Student: The target is the MutS-like N-terminal domain-containing DNA mismatch repair protein from Bacteroidota, or possibly one domain of it: MKKNPINKEHYKSFRTIRNKYPGAVVLLKLAGDYTAFGDHAAIIHRLTGHCLSTLPGIGTICSFSFAETDSILHKLVKAGHKVALCEPLEKL

The starting binder is a nanobody: QVQLQESGGGLVQPGGSLRLSCSASGSIYNIYIMGWYRQALGKQRELVANIFRSGKAFYIDSVKGRFTISRDNAKNMVYLQMNSLKPEDTAVYFCNANERSGGPVAVLDEYWGQGTQVTVSS

Computed backbone of the complex, before any changes:
């Protein structure tokens, strides 16, 4: 199965969810990974060392596999972050 | 709503053991993360251990090898077995739950118990 590339609609989903839940670190579920955007990606990088990437028109992201979810959630919760685990906001 | 009730705290000598229990009400199947925090007098509340729905457990360094977190799904209970207790373990211990809400945006809803005092005499 091909991994779908991260696109502007995914970034729009992040912005929408962040605006609705401003106290939560948003983790967007995309094709076997969670992805954080912008300042939320920076939080993941600082706490876990996962690499940052920059995408044209979108900005900074950080992605990690589902296998790492419990470890990363542990670090987020230990640091006092509220967390949102999200599907992309799209009609199916 | 999840309601949490701790028990098992008390006074113990250094090197002793205690087993804390946390009973959960409501829908335990949606509780993604259960945990224990502690707050010593004049200190900030700190994570001690948490256990995920997967069964994976994490501990802070100061308690590794001495404390064990476990969950009993049939009884809706979470336990903290505390061995080799030290005076620095003295604190109010709180049970904590993070429930995953349904739907496409699952914000983890946090719930706290009232706390139980653990005192390790020096």
């Amino acid at each position: 199965m091909k991994k779908n590339p991260i696109n502007k609609e995914h970034y729009k989903s992040f912005r929408t969810i962040r605006n609705k839940y401003p106290g939560a670190v948003v983790l967007l579920k995309l094709a076997g990974d969670y992805t954080a955007f912008g300042d939320h990606a920076a939080i993941i990088h600082r706490l876990t060392g996962h690499c940052l990437s920059t995408l044209p028109g979108i900005g900074t992201i950080c992605s990690f596999s589902f296998a790492e979810t419990d470890s990363i959630l542990h670090k987020l919760v230990k640091a006092g972050h509220k967390v949102a685990l999200c599907e992309p906001l799209e009609k199916l | 709503q999840v309601q949490l009730q701790e028990s098992g705290g008390g006074l113990v000598q250094p090197g002793g053991s205690l087993r804390l229990s946390c009973s959960a009400s409501g829908s335990i199947y949606n509780i993604y993360i259960m945990g224990w925090y502690r707050q010593a007098l004049g200190k900030q509340r700190e994570l001690v251990a948490n256990i995920f729905r997967s069964g994976k457990a994490f501990y802070i360094d100061s308690v590794k090898g001495r404390f064990t977190i476990s969950r009993d799904n049939a009884k809706n209970m979470v336990y903290l077995q505390m061995n080799s207790l030290k005076p620095e373990d003295t604190a109010v211990y709180f049970c904590n739950a993070n429930e995953r809400s349904g739907g496409p945006v699952a914000v983890l809803d946090e719930y706290w118990g009232q706390g139980t005092q653990v005192t390790v005499s020096s």

Where do they meet?

Tutor: On a target helix carrying D70, S71, L73, H74, V77 and K78, and a strand running from V83 toward E87, with I17 and Y21 nearby. The binder's CDR1 and CDR2 face the helix, while CDR3 pairs with the strand through backbone hydrogen bonds. Numbering is sequential along each chain, without an antibody scheme. All structures and outcomes here are model predictions, so experiments could disagree.

Student: Binder mutations F58→W, P104→R and L108→Y together would impair recognition. True?

Tutor: True, predicted recognition falls sharply. W58 keeps target S71 and H74 but loses D70, as does binder S54. R104 keeps the backbone bond to target E87 without proline's snug fit there. Y108 gains contact with target V83 and L85. No single mutation can be blamed, and the starting sequence remains the working design.

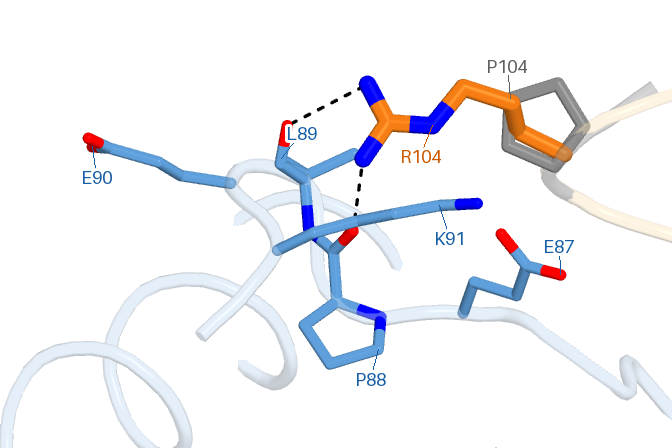
P104→R near target E87 and L89, with the old side chain gray, the new one orange and target residues blue. Dashes in these pictures mark polar contacts in a single prediction; the text counts only contacts that most of the models share.

Student: How would you describe the impact of L108→I?

Tutor: Negative, most likely. This CDR3 position keeps its backbone bond to target V83, and isoleucine adds contact with target L73, V83 and L85. Those gains don't explain the decline, though branching next to the backbone may fit this spot less well.

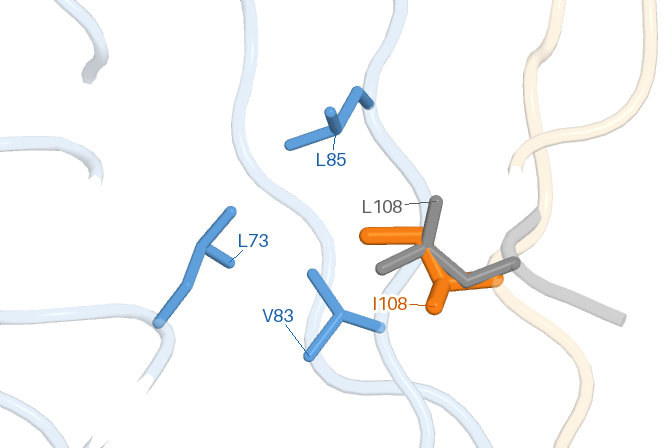
L108→I beside target L73, V83 and L85.

Student: Do S54→T, P104→V and A106→I make the binder stick better?

Tutor: No, predicted binding is much worse. T54 still hydrogen-bonds to target D70, and V104 and I106 keep their backbone bonds to target E87 and L85. Side-chain contact with E87 passes from position 104 to 106. Such small changes leave the drop unexplained.

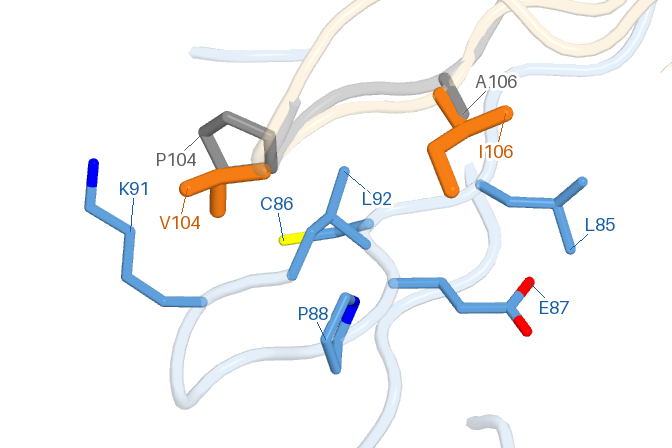
P104→V and A106→I along target L85, C86 and E87.

Student: S54→L with F58→L would impair recognition. True?

Tutor: True, and severely: the model finds no reliable binding arrangement. In CDR2, S54 hydrogen-bonds to target D70, and F58 lies across target D70, S71 and H74. Leucine supplies neither a hydroxyl nor a flat ring, so either loss could matter.

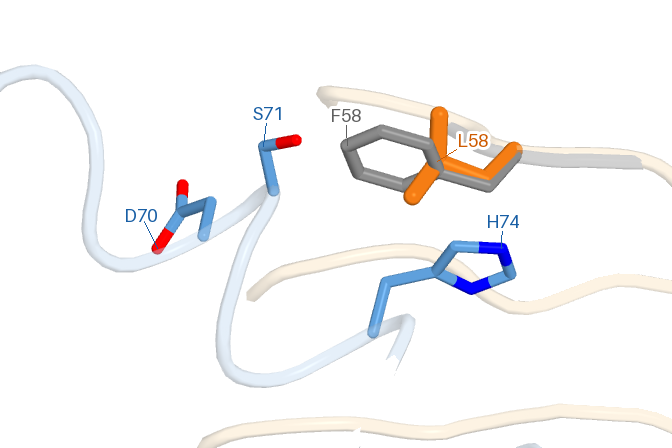
F58→L near target D70, S71 and H74, with the variant laid onto the earlier design's pose.

Student: What is the impact of F52→V, V105→S and L108→I?

Tutor: Strongly negative in the prediction, with no trustworthy placement. Binder F52 normally covers target D70, L73 and H74, while V105 nestles against target I17, Y21 and C86. Shrinking one and making the other polar plausibly weakens both patches, but L108→I is already unfavorable alone.

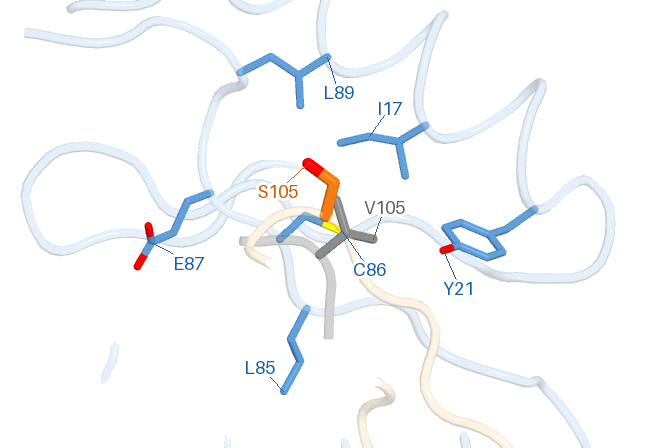
V105→S near target I17, Y21 and C86.

Student: Does L108→S make it stick better?

Tutor: No, it is predicted to bind far worse, and its position becomes uncertain. Serine could still offer the backbone bond to target V83, so I infer that leucine's side chain matters too, perhaps by shielding that bond or supporting the loop.

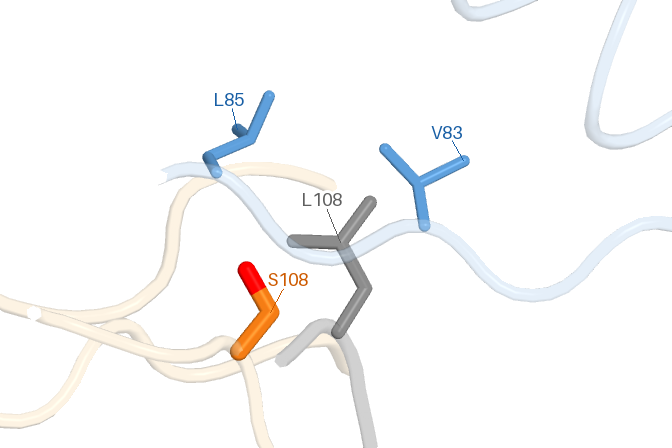
L108→S beside target V83 and L85.

Student: F58→L with L108→V would impair recognition. True?

Tutor: True, the predicted loss is large, and no convincing complex forms. The binder gives up its ring over target S71 and H74 and shortens the residue bonded to target V83. Staying hydrophobic is apparently insufficient in at least one of those places.

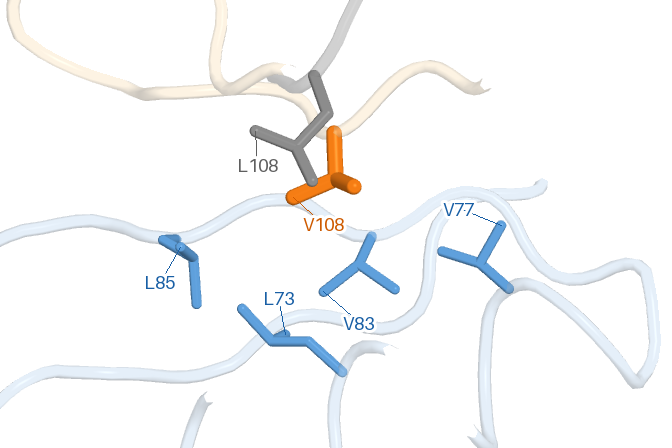
L108→V near target L73, V77, V83 and L85.

Student: How would you describe Y32→H, F52→N and L108→F?

Tutor: Very negative, most likely, again without a dependable pose. In CDR1, Y32 hydrogen-bonds to target D70 and leans on target L73, which binder F52 also covers. Smaller, more polar replacements may leave L73 exposed, although the ring at 108 could contribute as well.

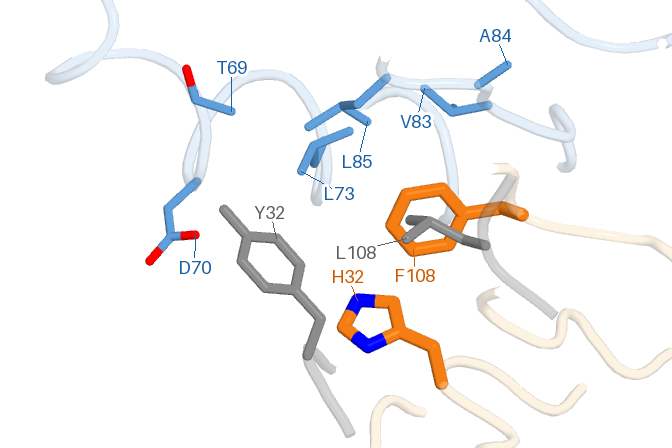
L108→F and Y32→H near target D70, L73, V83 and L85.

Student: Does R100→L make it stick better?

Tutor: Yes, predicted binding improves. Both side chains rest against target L85 from CDR3. Leucine probably suits that greasy neighbor better, since it brings no charge that needs water or a partner. This variant becomes the working design.

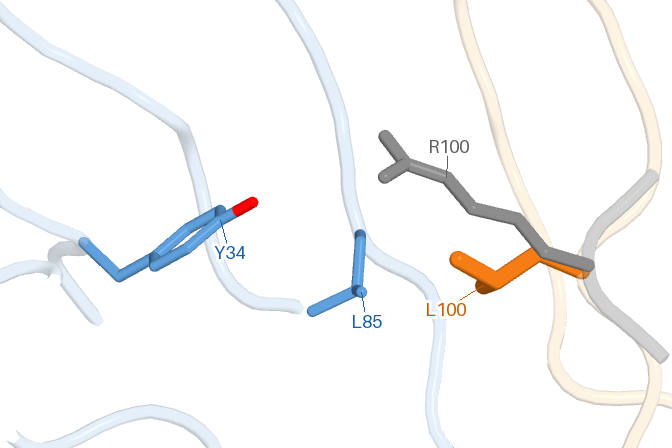
R100→L near target L85 and Y34.

Student: Y32→F with F52→I would impair recognition. True?

Tutor: True, by a wide margin in the model. F32 still touches target L73 but lacks the hydroxyl that bonds to target D70. I52 keeps D70 while losing target L73 and H74. The bond from binder S54 to D70 also disappears, as does contact between framework L47 and target K78, suggesting a looser hold along the helix.

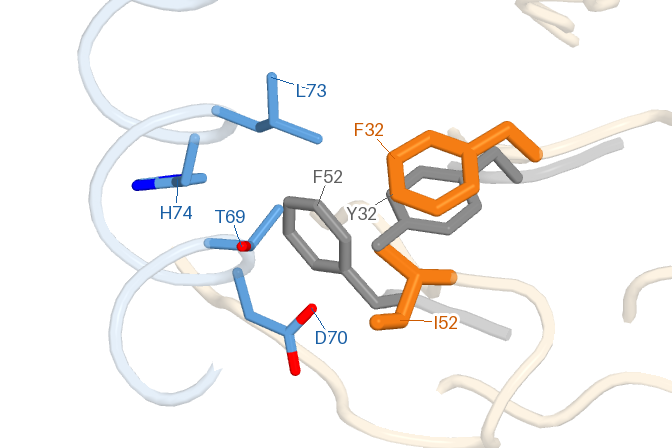
F52→I and Y32→F near target D70, L73 and H74.

Student: What is the impact of L100→I?

Tutor: Negligible, most likely. Isoleucine only grazes target L85, yet predicted binding holds. Being uncharged and hydrophobic may matter more here than an exact fit. The working design keeps leucine.

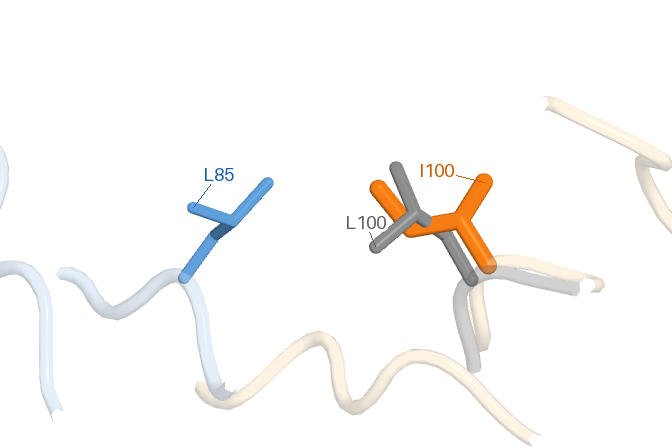
L100→I beside target L85.

Student: Do N98→H and A106→G make it stick better?

Tutor: Yes, the model favors the pair. In CDR3, N98 hardly reaches target V77, whereas the histidine ring settles against it. G106 keeps the backbone bond to target L85, which needs no side chain. Better coverage of V77 is a plausible reason, but neither mutation appears alone. Both join the working design.

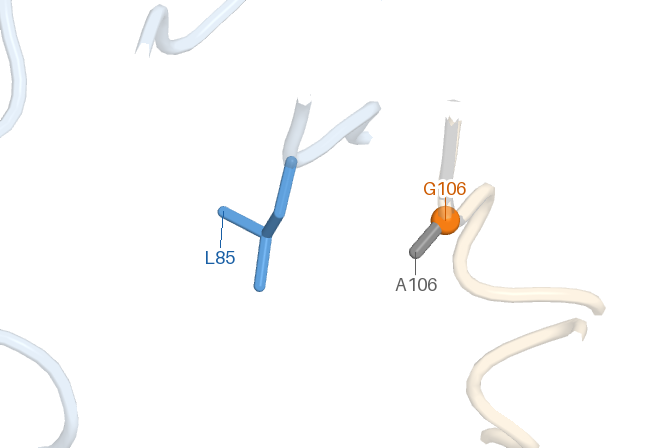
A106→G beside target L85.

Student: I33→V would impair recognition. True?

Tutor: True, predicted recognition drops steeply. This CDR1 isoleucine just brushes target V77, and valine makes no lasting target contact. So faint a contact hardly explains the drop; I33 may also support the surrounding binder loops.

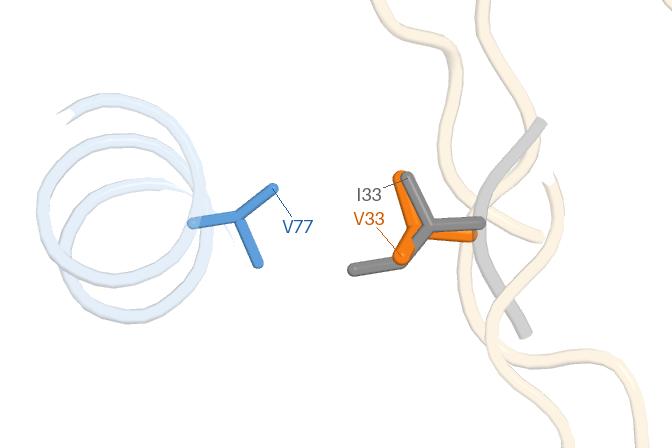
I33→V near target V77.

Student: How would you describe Y29→N?

Tutor: Negligible, most likely. Neither residue at this CDR1 position stays in contact with the target, which fits its tolerance of a very different side chain. The working design is unchanged.

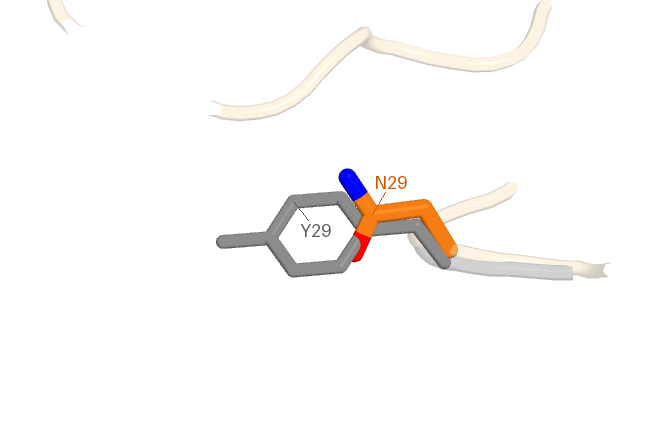
Y29→N, with no target residue close enough to draw.

Student: Do H98→Y and P104→R make it stick better?

Tutor: No, predicted binding stays roughly level. Tyrosine preserves a ring against target V77. R104 loses the backbone bond to target E87 and only skims target L85, C86, E87 and L89. Both mutations may be tolerated, or their effects may cancel. Neither is kept.

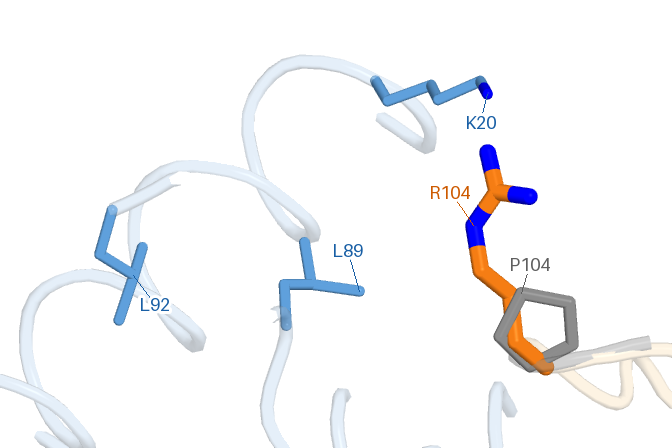
P104→R near target K20, L89 and L92.

Student: N50→Y, F58→H and L108→N would impair recognition. True?

Tutor: True, the prediction is far poorer, with no clear pose. In the working design, CDR2's N50 only lightly meets target H74 and V77, so tyrosine might crowd them. F58 covers the helix, and L108 now lies against target L73 and V83. Polar replacements could weaken either contact, but the effects can't be separated.

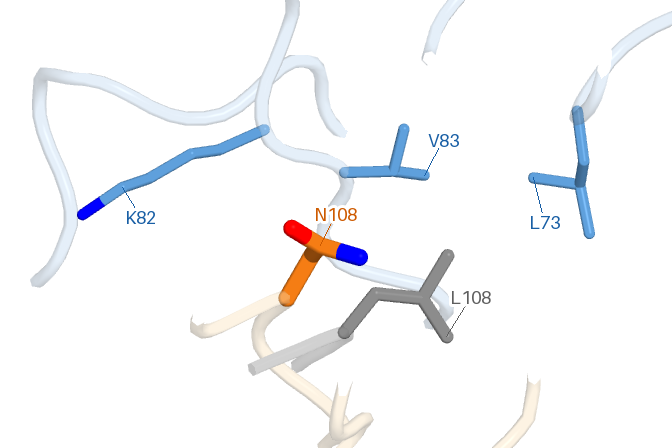
L108→N near target L73, K82 and V83.

Student: What is the impact of V107→I?

Tutor: Negligible, most likely. This CDR3 residue keeps its contact with target Y21 and extends to target A84. There seems to be room for the extra carbon but little reward, so valine stays.

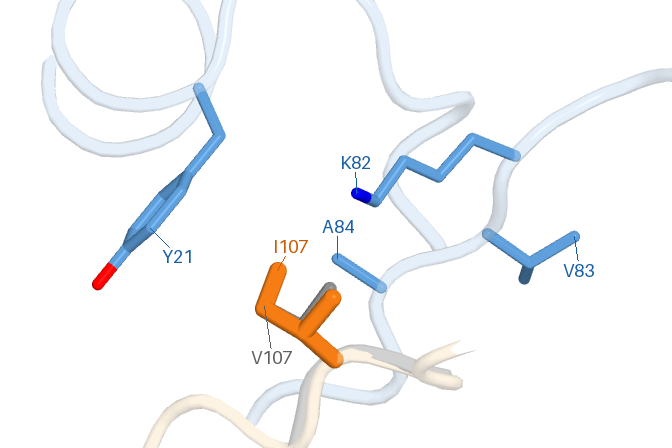
V107→I near target Y21 and A84.

Student: Do Y29→N, E99→D and G102→P make it stick better?

Tutor: Yes, predicted binding improves, and all three enter the working design. None of these positions holds a steady target contact before or after, so contacts don't explain the gain. Y29→N alone is neutral, which points toward the CDR3 mutations or the combination. Proline might stiffen the loop in a useful shape, but that is conjecture.

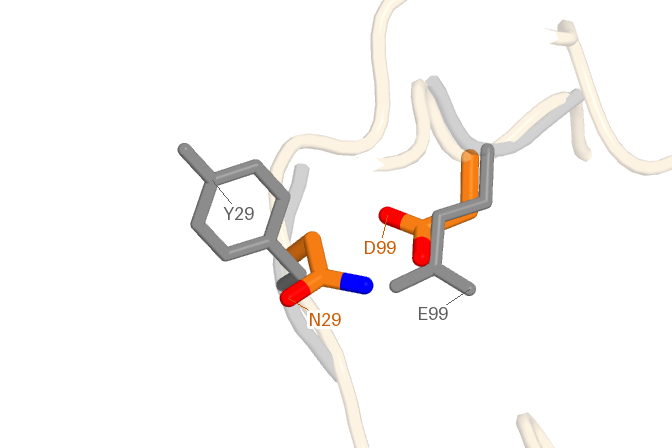
Y29→N and E99→D, with no target residue close enough to draw.

Student: Which design is best overall?

Tutor: That one, carrying Y29→N, N98→H, E99→D, R100→L, G102→P and A106→G. It is predicted to bind far better than the start, with a confidently modelled interface. Its sequence is: QVQLQESGGGLVQPGGSLRLSCSASGSINNIYIMGWYRQALGKQRELVANIFRSGKAFYIDSVKGRFTISRDNAKNMVYLQMNSLKPEDTAVYFCNAHDLSPGPVGVLDEYWGQGTQVTVSS

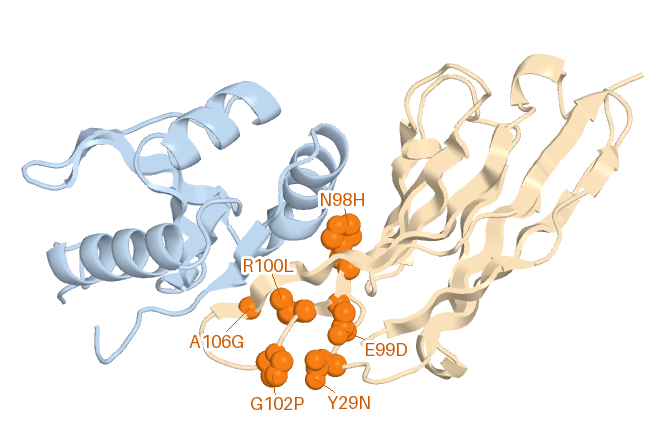
The whole final complex, with the target pale blue, the binder pale orange and side chains that differ from the start as orange spheres.

Student: What does this target want from a binder?

Tutor: On the helix, the predictions favor hydroxyls from binder Y32 and S54 directed at target D70, with aromatic F52 and F58 covering the surface around target H74. Framework L47 meets target K78, and a ring at binder 98 suits target V77.

Along the strand, they favor backbone bonds from binder 104, 106 and 108 to target E87, L85 and V83. Glycine suffices at 106, while 108 does best as leucine. Binder V105 and V107 supply hydrophobic contact around target Y21, and position 100 prefers leucine or isoleucine to arginine beside target L85.

They argue against shortening I33 or replacing L108, even when contacts increase. Variants that alter binder Y32, F52, S54 or F58 also fare badly, though always with several mutations at once, so the case for each of those residues is less certain.